Substitutions in a minibinder against the DNA/RNA-binding protein Alba

Target, Alba from the TACK group of archaea: MTEEKQEKEAAPKEEEKPQPKTPSPSENIVLIGKKPVMNYVVACLTFFNSGAKKVIVKARGRAISRAVDTVELLRRAFVKDVQLQNITIGTEEVTRAEGQKANVSSIEIALVKP

Starting binder, 67 residues: PTDEELKMWLEHAENILKAAKRKKGKKGLREAYRRLMKQVESMSYESPAQARRARKAFIRIFKKVNQ

Co-folded model of the target and the binder:
């Protein structure tokens, strides 16, 4: 198994089906977690420098602040020509450890290069 | 970027280079170097001097990892 199997599937040229059942391809999506902001900035840069024109930054709950930090650092310091195409906020239902359900806030930030 | 932000980027870039070398050897390292150099070249530097320092520092990191 090669170390690049994730990247191999992350480079499809055609549209994926609308259903999110396929966990493999990331359509230029950066999911914000608990890592330092710079990790996510570099992930966005990697997509753009590979020719992507659009990158979507996604986050839930406490990660939302970090998502905004990521986008603002990227735009301010690394790629000044990147544009904020769209921001979508919402609510996602998540299942916690003992099967308890909770609603968490979510955000999607669409970034495009001209 | 500020000098502090640049330092953080350089630390992260080194980790990427090391991981690429571990996963794909020298070919992976060179591919990662090329991608990261594009980032170095596209950053919004505060001065030409900062840009020169960033490029030099990144090349130094690459040479260290390449050994």
């Amino acid at each position: 198994m090669t170390e690049e199997k994730q990247e191999k599937e992350a480079a499809p040229k055609e549209e994926e089906k609308p259903q999110p059942k396929t966990p493999s391809p990331s359509e230029n999506i950066v999911l914000i977690g608990k890592k330092p902001v710079m990790n996510y900035v570099v992930a966005c840069l990697t997509f753009f420098n590979s020719g992507a024109k659009k990158v979507i930054v996604k986050a839930r709950g406490r990660a939302i602040s970090r998502a905004v930090d990521t986008v603002e650092l990227l735009r301010r310091a690394f790629v000044k020509d990147v544009q904020l195409q769209n921001i979508t906020i919402g609510t996602e239902e998540v299942t916690r450890a003992e099967g308890q359900k909770a609603n968490v806030s979510s955000i999607e930030i669409a970034l495009v290069k001209p | 970027p500020t000098d502090e932000e640049l330092k953080m980027w350089l630390e992260h870039a080194e980790n990427i280079l090391k991981a690429a070398k571990r996963k794909k050897g020298k070919k992976g390292l060179r591919e990662a170097y090329r991608r990261l150099m594009k980032q170095v070249e596209s950053m919004s530097y505060e001065s030409p001097a900062q840009a020169r320092r960033a490029r030099k520092a990144f090349i130094r990191i690459f040479k260290k990892v390449n050994q």

The site lay on a largely helical surface of Alba. Binder helix 1 covered target Met38, Asn39, Val42, Leu73 and Phe78, with a salt bridge from binder Glu5 to target Arg76. Helix 2 met target Leu45 and Asn49, and the following loop formed a backbone hydrogen bond with target Ala77. All structures and binding effects described here were computed, not measured. Substitutions always refer to the binder, and each mutant was compared with the parent sequence, the best design up to that point.

The mutant p.Glu31Lys+p.Gln39Leu+p.Ser42Ile was predicted to impair binding. Binder Gln39 had rested against target Leu45 and binder Ser42 had grazed target Phe78, while position 31 had no lasting partner. The mutant could not be placed reliably, so its contacts were unknown.

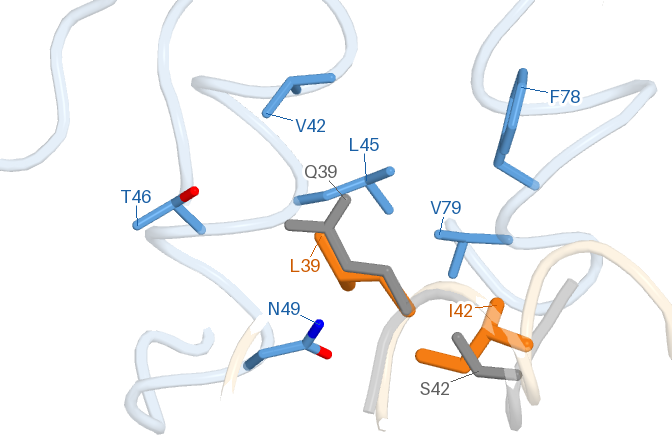
Substitutions p.Gln39Leu+p.Ser42Ile on the earlier pose, with old side chains in gray, new ones in orange and target residues, including Leu45 and Phe78, in blue. In every panel, a dashed line is a polar contact in that particular model; the text follows the consensus of the predictions, so the two can differ.

With p.Ile16Met+p.Ser44Asp+p.Lys64Arg, the modelled interaction became much stronger. Binder residue 16 moved from target Val42 to Asn49, Asp44 kept the serine's contacts, and residue 64 stayed off the interface. The binder shifted, bringing its His12 against target Leu45 and giving up the salt bridge to target Arg76. Methionine's longer, unbranched side chain may have favored this seating, although its effect was not isolated. This mutant became the parent sequence.

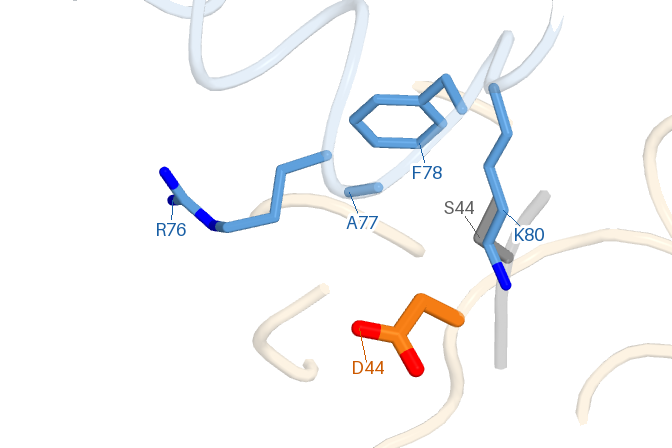
Substitution p.Ser44Asp beside target Ala77 and Lys80.

Introducing p.Glu5Met+p.His12Trp+p.Arg35Gln was predicted to destabilize the complex greatly. Binder His12 had lain against target Val42, Leu45 and Thr46 while hydrogen-bonding to target Asn49, whose backbone was held by binder Arg35. No dependable pose emerged; tryptophan may have been too bulky for the histidine's place.

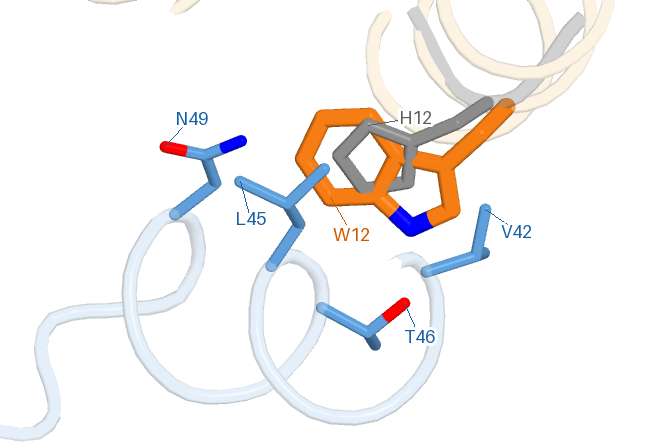
Substitution p.His12Trp on the earlier pose, with target Val42, Leu45 and Asn49.

The combination p.Glu5Met+p.Met8Tyr+p.Trp9Met made the modelled interaction far weaker. The binder sat differently: its residue 5 left target Met38 and Leu73 for Val42, Ala43 and Thr46, and its Tyr8 reached target Thr46 and Asn49. Losing the aromatic contact between binder Trp9 and target Phe78 possibly removed an anchor.

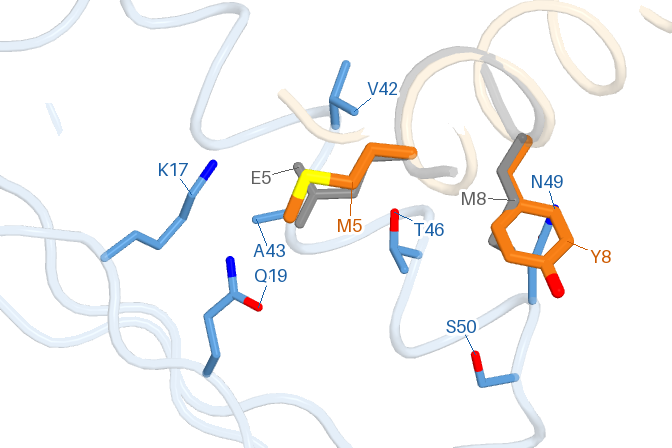
Substitutions p.Glu5Met+p.Met8Tyr near target Val42, Thr46 and Asn49.

For p.Met16Arg+p.Asp44Asn+p.Tyr45Phe, the prediction was severely impaired binding. Binder residue 16 left target Asn49 and hydrogen-bonded to target Thr46, but its positive charge came close to target Lys17. That repulsion may have offset a new bond from binder Asn44 to the target Arg76 backbone. Binder Phe45 found no steady partner.

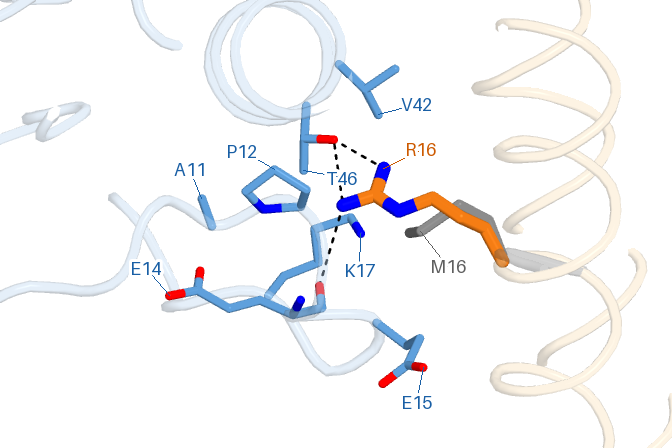
Substitution p.Met16Arg with target Lys17, Val42 and Thr46.

The mutant p.Pro1Ala+p.Glu5Met+p.Asp44Asn was predicted to destabilize the complex strongly. The ring of binder Pro1 had touched target Ala77 and Phe78, and alanine offers less nonpolar surface. Without a reliable new pose, the loss could not be traced to any one substitution.

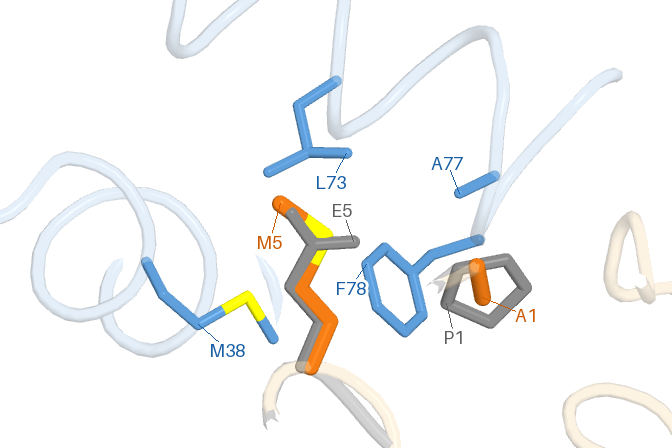
Substitutions p.Pro1Ala+p.Glu5Met on the earlier pose, with target Leu73, Ala77 and Phe78.

After p.Met8Lys+p.Ser42Glu+p.Asp44Tyr, the modelled interaction weakened sharply. Binder residue 44 lost its backbone bond to target Ala77, and binder Lys8 kept target Met38 but not Asn39. Binder Glu42 bonded to the target Lys80 backbone but approached the like-charged target Asp81. A new salt bridge from binder Glu46 to target Arg76 apparently did not compensate.

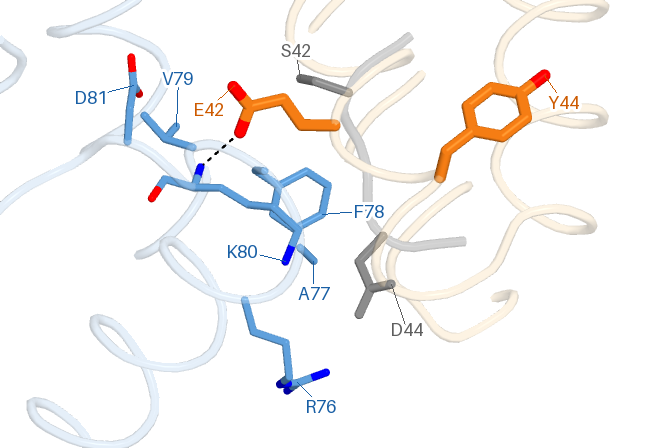
Substitutions p.Ser42Glu+p.Asp44Tyr beside target Ala77, Lys80 and Asp81.

Together, p.Glu5His+p.Trp9Phe+p.Gln39Arg were predicted to impair binding heavily. They shrank the ring that had met target Phe78 and replaced a neutral hydrogen-bond partner of target Asn49 with a long, charged one. Either could have mattered, but the mutant's placement was too uncertain to tell.

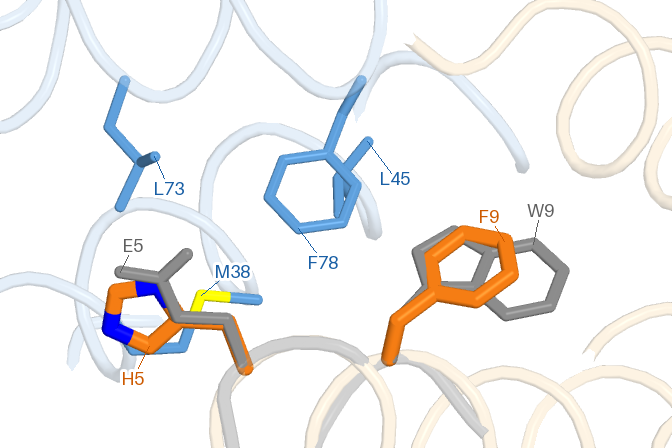
Substitutions p.Glu5His+p.Trp9Phe on the earlier pose, with target Met38, Leu73 and Phe78.

The set p.Met8Asp+p.Met16Leu+p.Ser42Arg gave a much weaker modelled interaction. Binder Asp8 put a charge against nonpolar target Met38, probably at a cost in desolvation. Binder Leu16 lost target Asn49 and only brushed Val42. Although binder Arg42 bonded to target Asn49, the binder shifted and its His12 came away from target Leu45 and Thr46.

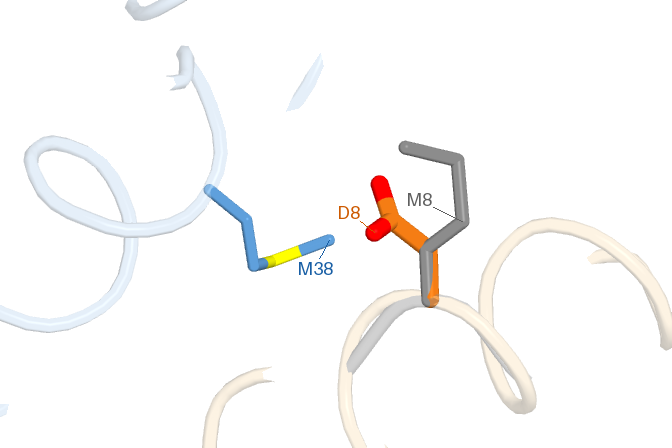
Substitution p.Met8Asp next to target Met38.

With p.Met8Gln+p.Arg35His+p.Gln39Arg, the complex was predicted to be far less stable. Binder His35 touched target Asn49 without bonding to its backbone, and binder Gln8 retained only target Met38. Binder Arg39 added a bond to the target Phe78 backbone, and the salt bridge to target Arg76 returned. These gains seemingly counted for less than the previous seating, in which binder His12 reached target Leu45.

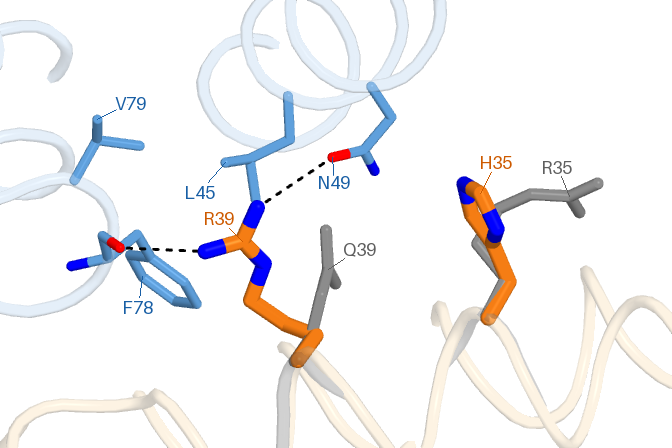
Substitutions p.Arg35His+p.Gln39Arg with target Asn49 and Phe78.

The mutant p.Met8Phe+p.His12Tyr+p.Val40Leu was predicted to impair binding greatly. Binder Phe8 kept the methionine's partners, and binder Leu40 had none. Binder Tyr12 hydrogen-bonded to target Thr46 instead of Asn49, which binder Met16 also left as the pose shifted. A looser hold on that asparagine was a plausible cause.

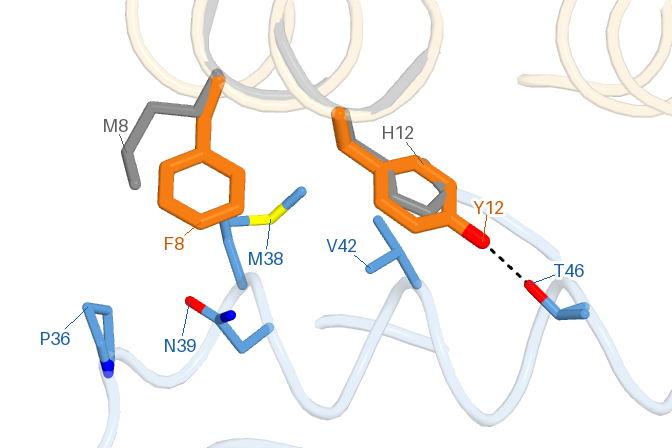
Substitutions p.Met8Phe+p.His12Tyr near target Met38, Val42 and Thr46.

Introducing p.Glu5Leu+p.Arg35Lys+p.Leu36Met weakened the modelled interaction drastically. Binder Arg35 and Leu36 had both engaged target Asn49, and the mutant yielded no trustworthy pose. Lysine keeps arginine's charge but lacks its reach and its flat array of hydrogen-bond donors, which may have contributed.

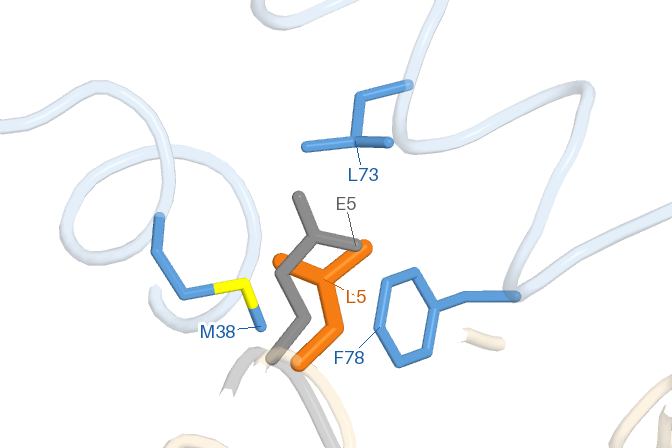
Substitution p.Glu5Leu with target Met38, Leu73 and Phe78.

For p.Glu5Tyr+p.Met8Phe+p.Arg35Lys, a large destabilization was predicted. Binder residues 5 and 8 had shared target Met38, so two aromatic rings might have crowded it. The new arrangement was again too uncertain to check this.

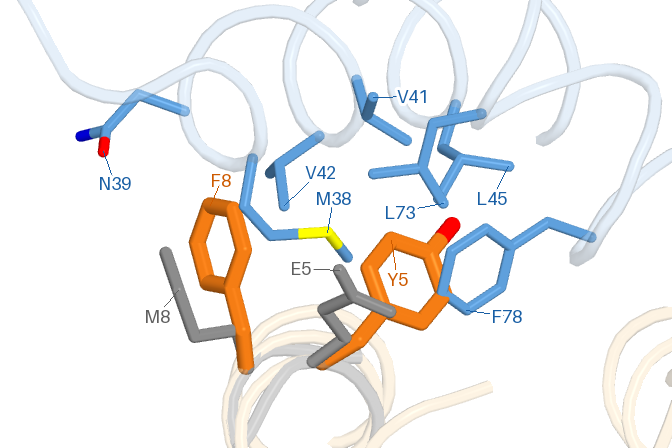
Substitutions p.Glu5Tyr+p.Met8Phe on the earlier pose, with target Met38, Asn39 and Leu73.

The mutant p.Glu5Gln+p.Met16Phe+p.Asp44Ser was predicted to improve binding. Binder Gln5 kept target Met38 and Leu73 without placing a charge beside them, and binder Phe16 covered target Ser50 as well as Asn49. The restored binder Ser44 kept the backbone bond to target Ala77 and added a hydrogen bond to the target Arg76 backbone. Any of these could have helped, and all three substitutions entered the parent sequence.

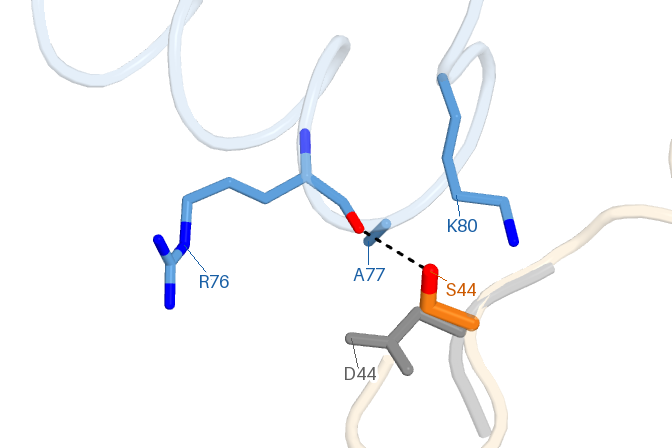
Substitution p.Asp44Ser beside target Arg76, Ala77 and Lys80.

With p.Phe16Tyr+p.Arg35Ile+p.Ser44Val, the modelled interaction became far weaker. Isoleucine and valine have no side-chain donors, and the bonds to the backbones of target Asn49 and Arg76 disappeared. Binder Tyr16 bonded to target Ser50 but moved from Asn49 to Thr46, apparently a poor exchange.

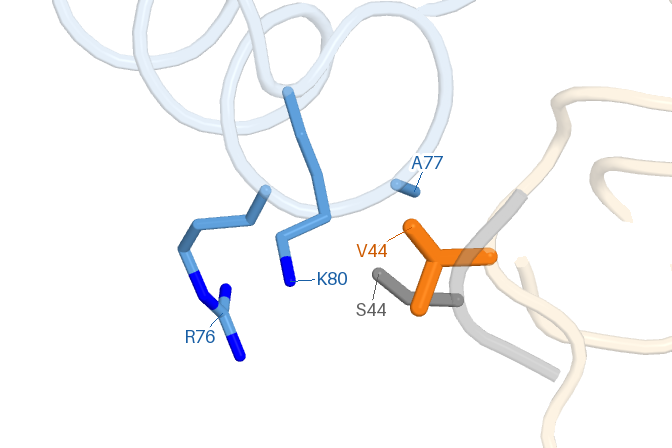
Substitution p.Ser44Val beside target Arg76, Ala77 and Lys80.

The combination p.Gln5Leu+p.Trp9Met+p.Gln39His was predicted to destabilize the complex severely. It replaced the partners of target Met38, Leu73, Phe78 and Asn49 at once, and no credible pose remained to show which change mattered.

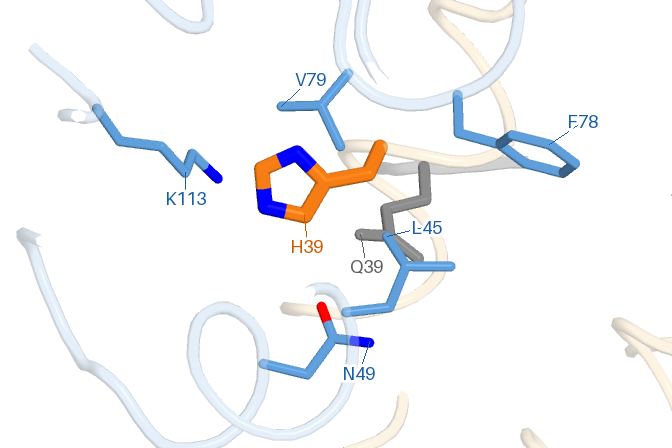
Substitution p.Gln39His on the earlier pose, with target Leu45, Asn49 and Phe78.

After p.Gln5Asp+p.His12Tyr+p.Ser44Asn, the modelled interaction was weaker. Here binder Tyr12 reproduced the histidine's contacts, and binder Asn44 preserved the serine's hydrogen bonds. The shorter binder Asp5 no longer reached target Leu73, and binder Phe16 lost target Ser50, which may account for the decline.

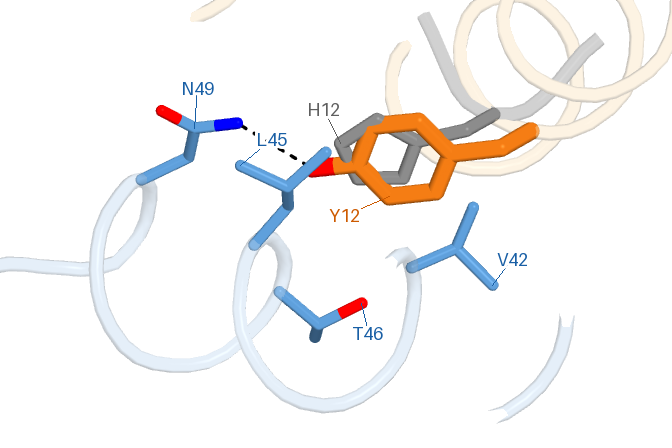
Substitution p.His12Tyr among target Val42, Leu45, Thr46 and Asn49.

The set p.Met8Phe+p.Phe16Trp+p.Arg35Glu was predicted to impair binding strongly. Binder Phe8 spread onto target Asn39 and Val42, while binder Trp16 traded target Ser50 for Thr46, which binder His12 lost. Binder Glu35 left the interface, presumably because a carboxylate cannot donate a hydrogen bond to the target Asn49 backbone.

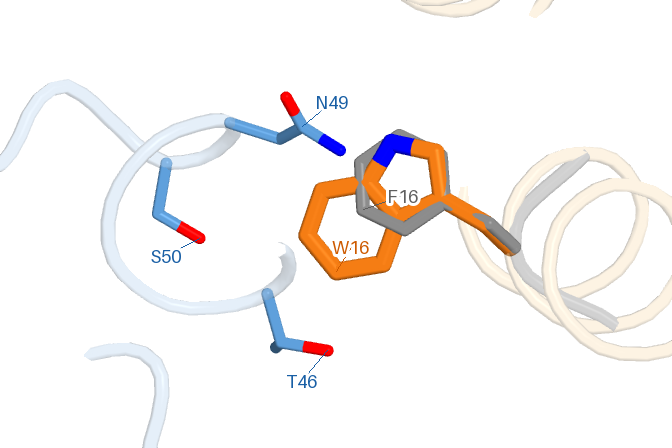
Substitution p.Phe16Trp with target Thr46, Asn49 and Ser50.

For p.Trp9Met+p.His12Asp+p.Phe16Tyr, the predicted complex was much less stable. The binder relocated, with its Asp12 pairing with target Arg66, its Tyr16 on target Pro36, and its Met9 on target Met38 and Leu73 rather than Phe78. This suggested that the replaced rings had collectively helped to position helix 1.

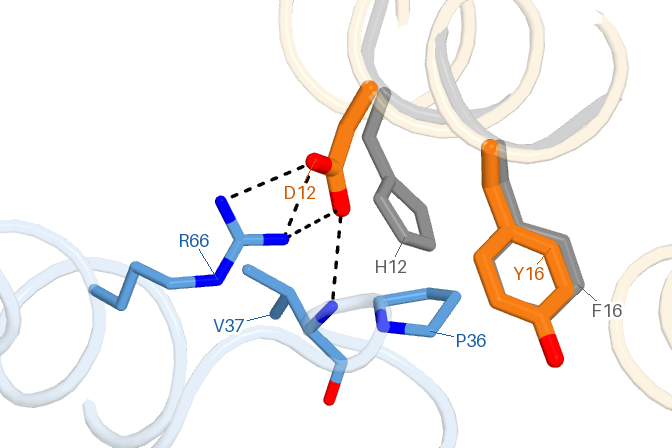
Substitutions p.His12Asp+p.Phe16Tyr near target Pro36, Val37 and Arg66.

The best design overall differed from the start by p.Glu5Gln+p.Ile16Phe+p.Lys64Arg. Its interface was modelled with confidence, and it was predicted to bind far better than the starting binder.

Final sequence: PTDEQLKMWLEHAENFLKAAKRKKGKKGLREAYRRLMKQVESMSYESPAQARRARKAFIRIFKRVNQ

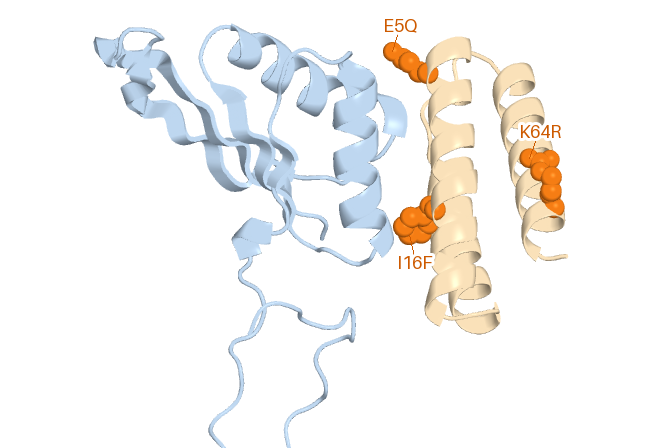
The whole final complex, with the target in pale blue, the binder in pale orange and side chains that differ from the start as orange spheres.

The predictions favored a binder that surrounded target Asn49, with hydrogen bonds from its His12, Arg35 and Gln39 and packing from its Phe16 and Leu36. Binder His12 also covered target Val42, Leu45 and Thr46, a role suited to a compact polar ring. At binder position 16, methionine and phenylalanine accompanied gains, whereas leucine, arginine, tyrosine and tryptophan accompanied losses. The nonpolar patch of target Met38, Leu73 and Phe78 was best covered by binder Pro1, Met8, Trp9 and Met43, together with a long, neutral, polar side chain at position 5. In the binder loop, serine or aspartate at position 44 supported backbone pairing with target Ala77, next to the backbone bond from binder Ser42 to target Lys80.

The predictions disfavored mutants that put hydrophobic or aromatic residues at binder position 5, replaced binder Met8, Trp9, His12, Arg35 or Gln39, or brought like charges near target Lys17 or Asp81. The salt bridge to target Arg76 appeared dispensable. Because every mutant combined three substitutions, these preferences for single positions remained inferences.